# Shaping a minibinder for ZapA

A lone tyrosine sits on a strand of our target, the only aromatic residue in a site built largely from aliphatic side chains with charges around them. The target is the cell division protein ZapA from Ligilactobacillus.

The target sequence, which may be one domain of the protein: MSYMKRRFKLKLGGNEYTIIGNTTPKKMDAVSRLLNEQLAEISKQMPSLSTEKAAILLAINAMSDCLEKQEELDRLREEKGSK

Our starting minibinder, 94 residues long: MKFNLSEEELKKLDELPEEDVQELLNMLVDIIQDPDFPPQSVEPDNPEGESASEKIAAIVIAGFAGMMAADEPPSEKIRRKFREFLKKLEEFLS

A model of the two together, with the target as the first chain:
């Protein structure tokens, strides 16, 4: 076995999923809690919003978070590179 | 929590016809299926899905959960595909 994949059971929005990925249980648990909090808040603020539209919102938030972290890393690397 | 869309944009998203929502979801699935995207698969515990679009929504949620849990940031190709998605979204919400 040249690559280790882990199975994670996650409850997201009242449904249960098995996700297979190469990450730690700690990170997947933290992400699951964050996404469930976001879904709960969407349901509270926009109770008629469909699951499909909520998925679009979560995707936007997830990617925006990753891009903000990447931009911050790039700024720090440029500052260190100039020294 | 902020949703990265204005209240006006959120209302317009809620008002989108099903075919436009499906197009947006299909673009997100295409991103998830790119070899550069962190590998994952999604198996719902209840495989009898309510609709095709609801199954796709589950795949999208799980895929981006996997991306958030990944140790490395998304590649430049993935970022470009997401910018194309955002451009299409803006067209639908304008």
């Amino acid at each position: 076995m040249s690559y280790m994949k882990r199975r994670f059971k996650l409850k997201l929005g009242g449904n249960e999923y098995t996700i297979i990925g190469n990450t730690t249980p700690k990170k997947m648990d933290a992400v699951s809690r964050l996404l469930n909090e976001q879904l709960a808040e969407i349901s509270k603020q926009m109770p008629s919003l469909s699951t499909e539209k909520a998925a679009i919102l979560l995707a936007i938030n997830a990617m925006s978070d990753c891009l903000e972290k990447q931009e911050e890393l790039d700024r720090l690397r440029e500052e260190k590179g100039s020294k | 929590m902020k949703f990265n869309l204005s209240e006006e944009e959120l209302k317009k998203l809620d008002e989108l016809p099903e075919e436009d929502v499906q197009e947006l979801l299909n673009m997100l699935v295409d991103i998830i299926q790119d070899p550069d995207f962190p590998p994952q698969s999604v198996e719902p515990d209840n495989p009898e899905g309510e609709s095709a679009s609801e199954k796709i929504a589950a795949i999208v949620i799980a895929g981006f959960a996997g991306m958030m849990a990944a140790d490395e940031p998304p590649s430049e190709k993935i970022r470009r595909k997401f910018r194309e998605f955002l451009k299409k979204l803006e067209e639908f919400l304008s």

The binder lays its helices against the target's helical surface and pairs a short strand with the target strand carrying that tyrosine, Tyr17. Every structure and binding outcome here comes from computation, and none from measurement. A script picks the substitutions, and each trial is compared with the best design so far, which we call the reference.

## Trial 1

We begin on the binder's strand, with valine 42 to isoleucine. The substitution is predicted to be tolerated, with no real gain. Val42 rests against the target's Tyr17, while the larger isoleucine finds no lasting partner. Next door, binder Ser41 picks up the target's Ile20, which may offset the loss. The starting design remains the reference.

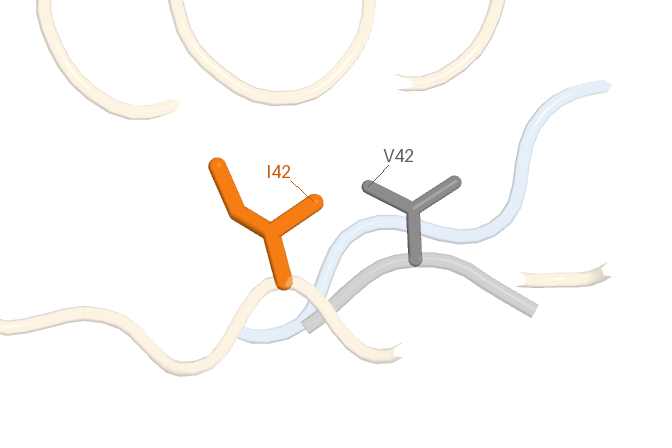
Valine 42 to isoleucine, with the old binder overlaid on the new pose, the old side chain gray and the new one orange; target residues, blue in close-ups, are too distant to appear. Here and below, any dashes link polar atoms that lie close in one sampled model; the text counts only contacts that most of the models share.

## Trial 2

Alanine 69 to aspartate in the binder's third helix comes with phenylalanine 82 to valine in its fourth. The predicted effect is neutral, so neither is kept.

Ala69 touches the target's Thr23 and Met28, with a backbone hydrogen bond to Thr23. Aspartate instead meets target Pro25, Lys27 and Val31 and hydrogen-bonds to the backbone of Lys26 and Lys27. At binder position 82, valine retains the target's Met63 but exchanges Ala59 and Ile60 for Leu67. We cannot separate the two effects.

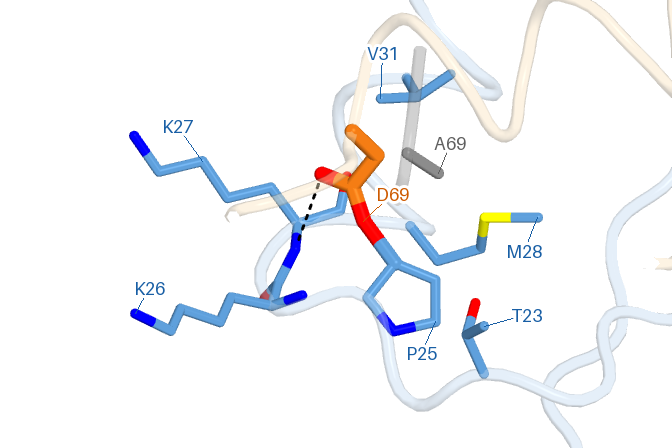
Alanine 69 to aspartate, among target residues including Thr23, Lys26, Lys27 and Met28.

## Trial 3

Proline 39 to glycine, in the loop before the binder's strand, ranks level with the reference and is set aside. Either residue only grazes the target's Ile20 and Gly21. Glycine generally loosens a backbone, and binder Pro44 does lose the target's Tyr17, but at no evident cost in this design.

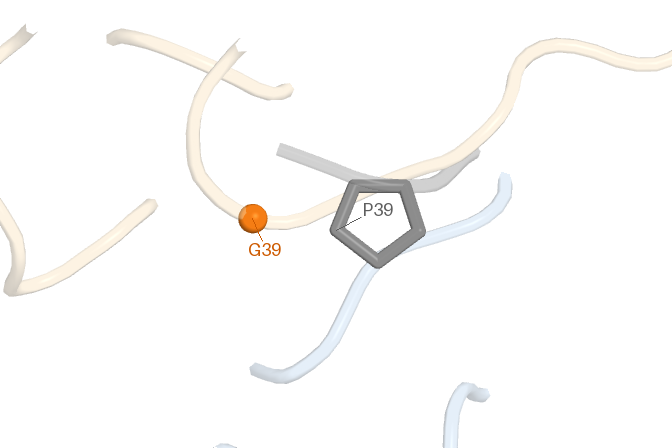
Proline 39 to glycine, with the old binder overlaid on the new pose and no target residue near enough to draw.

## Trial 4

Next come phenylalanine 3 to isoleucine, in the binder's opening loop, and glutamate 15 to arginine, in its first helix. The pair is predicted to be tolerated, and the reference stands. Phe3 spreads across the target's Glu41, Ile42 and Gln45, whereas isoleucine reaches only Ile42. Binder position 15 hardly meets the target's Lys53 with either charge, which may be why the reversal passes unnoticed.

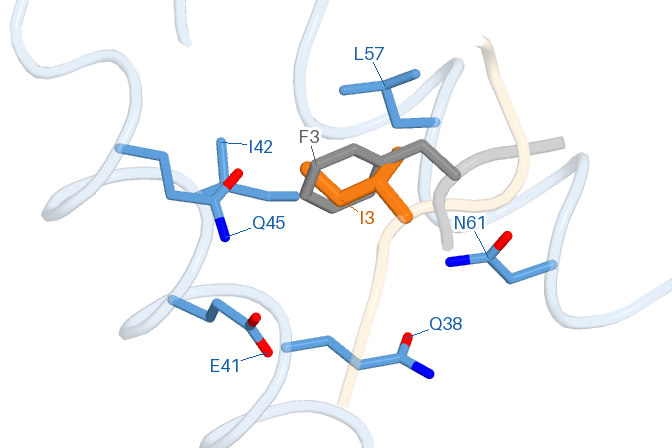
Phenylalanine 3 to isoleucine, with target residues including Glu41, Ile42 and Gln45.

## Trial 5

Aspartate 45 to tyrosine, just past the binder's strand, is combined with phenylalanine 82 to valine. The ranking hardly moves, and we keep neither. Asp45 has a salt bridge to the target's Lys9 and a backbone hydrogen bond to its Glu16, but also sits near that glutamate's negative charge. Tyrosine simply leans on Glu16, so lost attraction and relieved repulsion may cancel. Binder Val82 again meets target Met63 and Leu67.

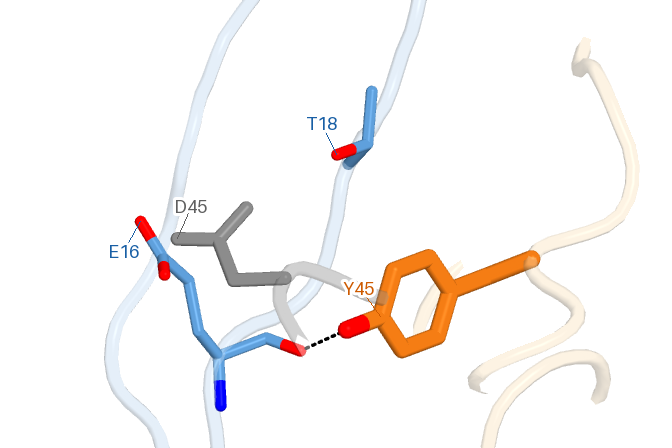
Aspartate 45 to tyrosine beside the target's Glu16 and Thr18, with the old binder overlaid on the new pose.

## Trial 6

For alanine 58 to isoleucine, in the binder's third helix, the predicted effect is neutral. Both side chains touch the target's Tyr17, which also gains a hydrogen bond from binder Glu50. There appears to be room for extra bulk here but little reward, and alanine stays.

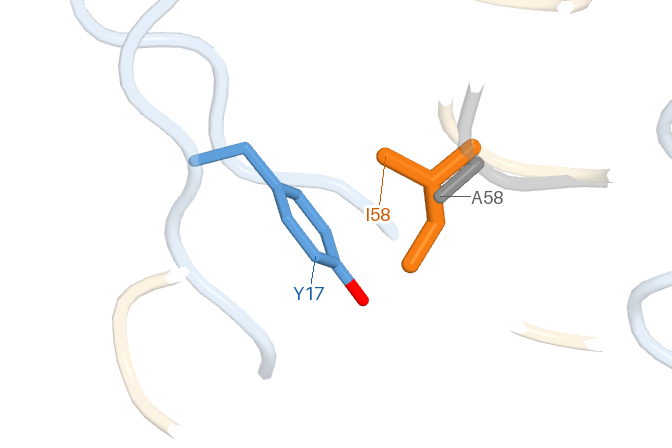
Alanine 58 to isoleucine next to the target's Tyr17.

## Trial 7

On the binder's strand, serine 41 to tryptophan ranks alongside the reference without replacing it. The backbone hydrogen bond to the target's Ile20 survives, and the large ring now lies against that residue. Farther along, binder Asp45 loses its backbone bond to target Glu16, so added packing may be paid for in strand pairing.

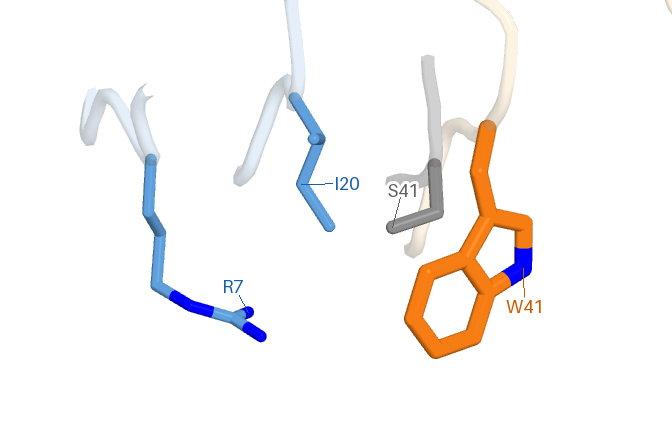
Serine 41 to tryptophan with the target's Arg7 and Ile20.

## Trial 8

The binder's third helix receives methionine 68 to glutamine and alanine 70 to serine. Together they are predicted to be tolerated, though they are not carried forward. Met68 nestles among the target's Val31, Leu34, Leu35 and Ala62; the more polar glutamine keeps only Val31 and Ala62. Binder position 70 has no stable partner either way. Binder Ser41 and Glu43 also lose backbone bonds to the target strand, so the contacts do not explain the unchanged ranking.

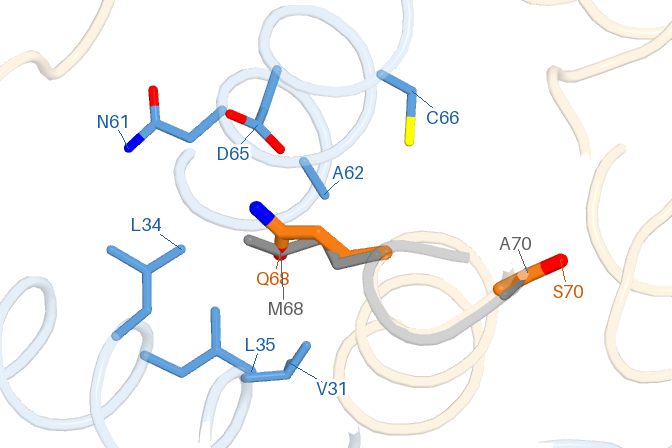
Methionine 68 to glutamine and alanine 70 to serine, with target residues including Val31, Leu34, Leu35 and Ala62.

## Trial 9

Leucine 28 to alanine, in the binder's second helix, accompanies methionine 67 to aspartate, in its third. The predicted effect is neutral, leaving the reference in place. Position 28 lets go of the target's Ile56 and Ala59, and position 67 of its Ala62, Met63 and Cys66. New contacts from binder Asn4 to target Asn61 and Ser64 might compensate, but it is unclear why so much hydrophobic packing can be spared.

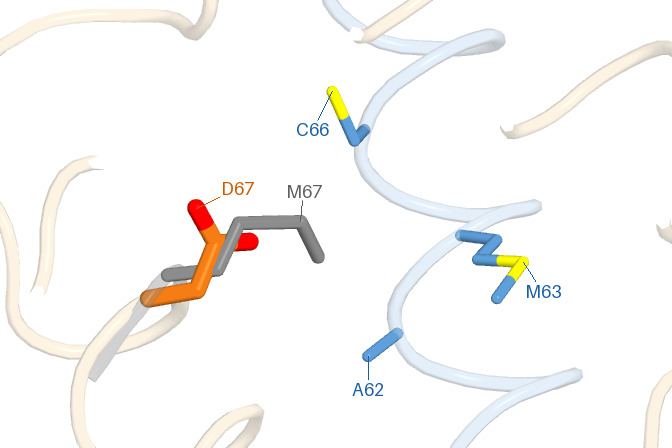
Methionine 67 to aspartate with the target's Ala62, Met63 and Cys66.

## Trial 10

Glutamate 54 to lysine, in the binder's third helix, ranks about the same as the reference and is not adopted. A like-charge encounter with the target's Glu52 becomes a salt bridge. That looks attractive, but surface salt bridges often contribute little in water, and binder Met1, Leu13 and Pro44 lose packing contacts. Either could account for the flat result.

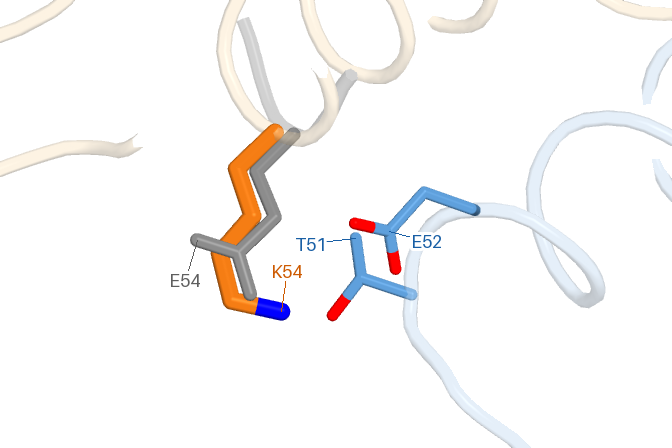
Glutamate 54 to lysine near the target's Thr51 and Glu52.

## Trial 11

Now we take proline 44 to isoleucine, on the binder's strand, with glutamate 50 to leucine, in the following loop. This design ranks higher and becomes the reference.

Ile44 lies against the target's Tyr17, as proline does, and binder Asp45 now joins it there. Leu50 just brushes the target's Asn15, where glutamate has no settled contact. Isoleucine generally suits a strand better than proline, so a better-formed strand beside Tyr17 is a plausible reason. Still, the credit belongs to the pair, since neither substitution is tested alone.

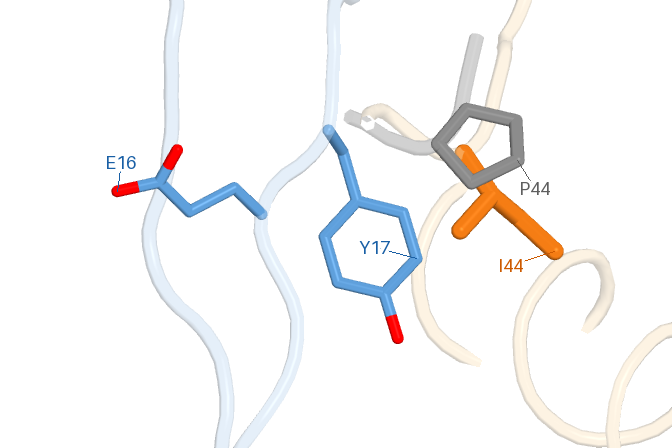
Proline 44 to isoleucine with the target's Glu16 and Tyr17.

## Trial 12

Serine 41 to valine, on the binder's strand, is paired with alanine 69 to serine, in its third helix. The predicted effect is negative, and both are dropped. Val41 keeps the backbone bond to the target's Ile20 and adds packing there. Ser69 holds target Thr23 and Met28 but loses Val31, which alanine reaches in the current reference.

A hydroxyl may fit that nonpolar spot poorly. Yet the design with aspartate there is tolerated in trial 2, with different partners, so polarity alone is no explanation, and Val41 may share the blame.

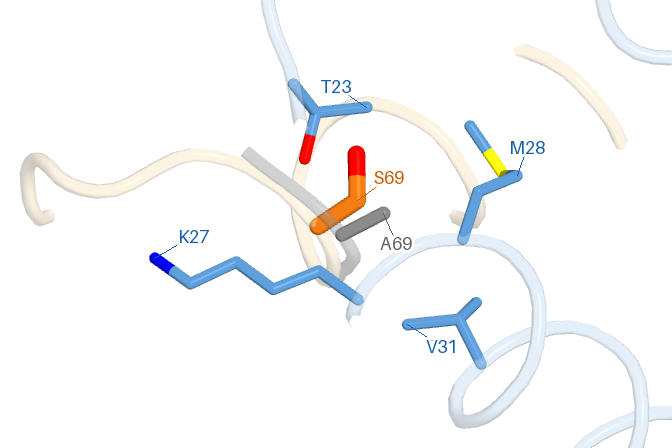
Alanine 69 to serine among the target's Thr23, Lys27, Met28 and Val31.

## Trial 13

Glutamine 40 to aspartate, at the start of the binder's strand, is predicted to be advantageous and joins the reference. Aspartate preserves glutamine's packing and backbone hydrogen bond with the target's Ile20, and adds a salt bridge and packing with its Lys5. The likely benefit is a complementary charge gained without giving up other contacts, in contrast to trial 10.

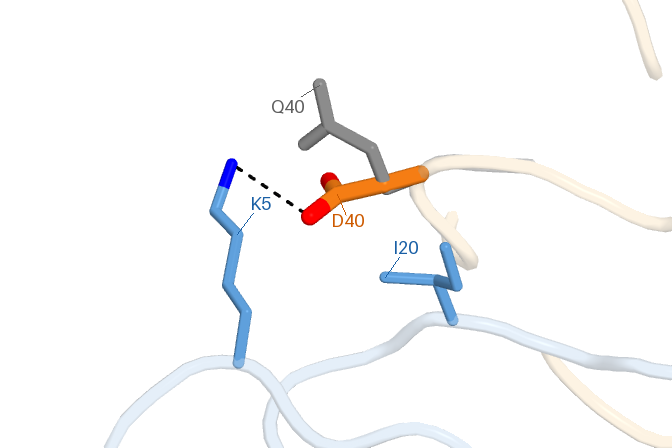
Glutamine 40 to aspartate with the target's Lys5 and Ile20.

## Trial 14

With phenylalanine 82 to tyrosine, in the binder's fourth helix, the predicted effect is positive, and we have a new reference. The ring stays on the target's Met63 and moves from Ala59 and Ile60 to Leu67, while binder Phe85 takes up Ile60. Elsewhere, binder Glu54 no longer crowds target Glu52, and binder Met67 loses target Cys66.

Valine at position 82 reaches the same partners without a gain in trials 2 and 5, albeit alongside other substitutions. Touching Leu67 is therefore probably insufficient; the tyrosine itself or the accompanying adjustments may matter.

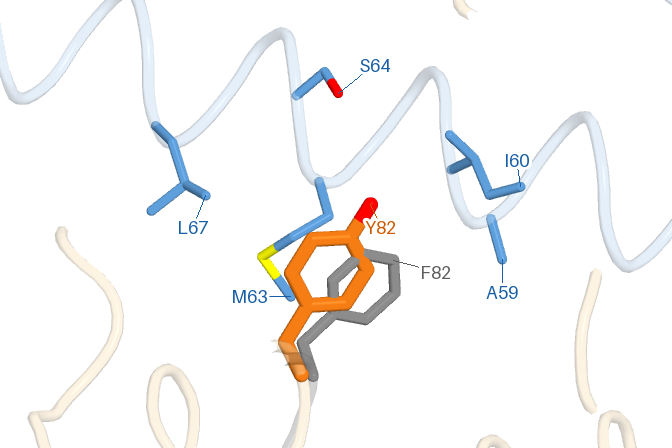
Phenylalanine 82 to tyrosine with the target's Ala59, Ile60, Met63, Ser64 and Leu67.

## Trial 15

Proline 39 to alanine, just before the binder's strand, is predicted to be severely damaging, so proline stays. In this reference Pro39 sits against the target's Ile19, whereas alanine only skims Ile20. Binder Ala62 gains Ile19, but the like-charge encounter between binder Glu54 and target Glu52 returns.

Recall that glycine is tolerated here in trial 3, where proline has little target contact to lose. Proline's packing and rigidity may matter only in the remodelled strand region, though the contacts hardly explain so large a drop.

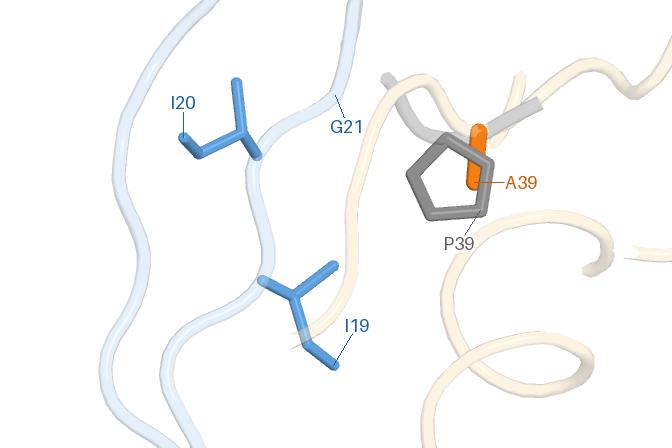
Proline 39 to alanine beside the target's Ile19, Ile20 and Gly21.

## Trial 16

Leucine 5 to valine, in the binder's opening loop, is predicted to be tolerated and leaves the reference unchanged. The shorter side chain trades the target's Leu57 for Ile60, while binder Asn4 and Leu13 gain target Ser64 and Ile56, respectively. One hydrophobic contact seems to serve about as well as the other.

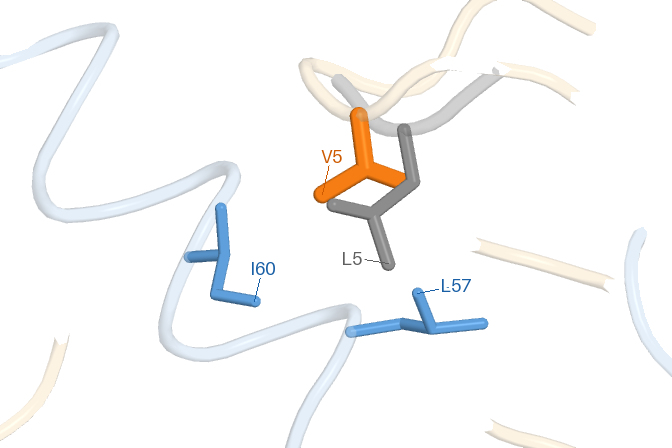
Leucine 5 to valine with the target's Leu57 and Ile60.

## The design and its target

The best design overall is the one from trial 14: MKFNLSEEELKKLDELPEEDVQELLNMLVDIIQDPDFPPDSVEIDNPEGLSASEKIAAIVIAGFAGMMAADEPPSEKIRRKYREFLKKLEEFLS

It carries glutamine 40 to aspartate, proline 44 to isoleucine, glutamate 50 to leucine and phenylalanine 82 to tyrosine. It ranks far higher than the start, and its interface is predicted with confidence.

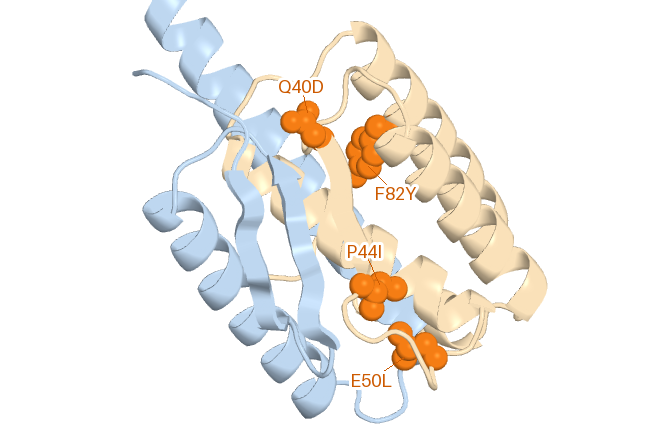
The whole final complex, with the target pale blue, the binder pale orange and the side chains that differ from the start as orange spheres.

So what does ZapA want from a binder? Along the target's strand, from Glu16 to Ile20, the predictions favor backbone pairing supported by hydrophobic and charged side chains. On the binder, that means proline at 39 against target Ile19, aspartate at 40 facing target Lys5, and isoleucine at 44 beside target Tyr17, together with leucine at 50.

Over the target's helices, the favored design is mostly nonpolar. Binder Leu24, Leu25, Ile61, Phe64, Met68 and Phe85 supply much of the packing, and tyrosine is preferred at 82, against target Met63 and Leu67. Binder Asp14 and Asp71 answer the target's Lys53 and Lys27. Most of these positions are never varied, so their roles rest on the modelled structure.

The predictions offer no reward for extra bulk alone at binder positions 41, 42 or 58, or for lysine at 54. They argue against combining valine at 41 with serine at 69 and, most strongly, against replacing Pro39 with alanine once it rests on the target's strand.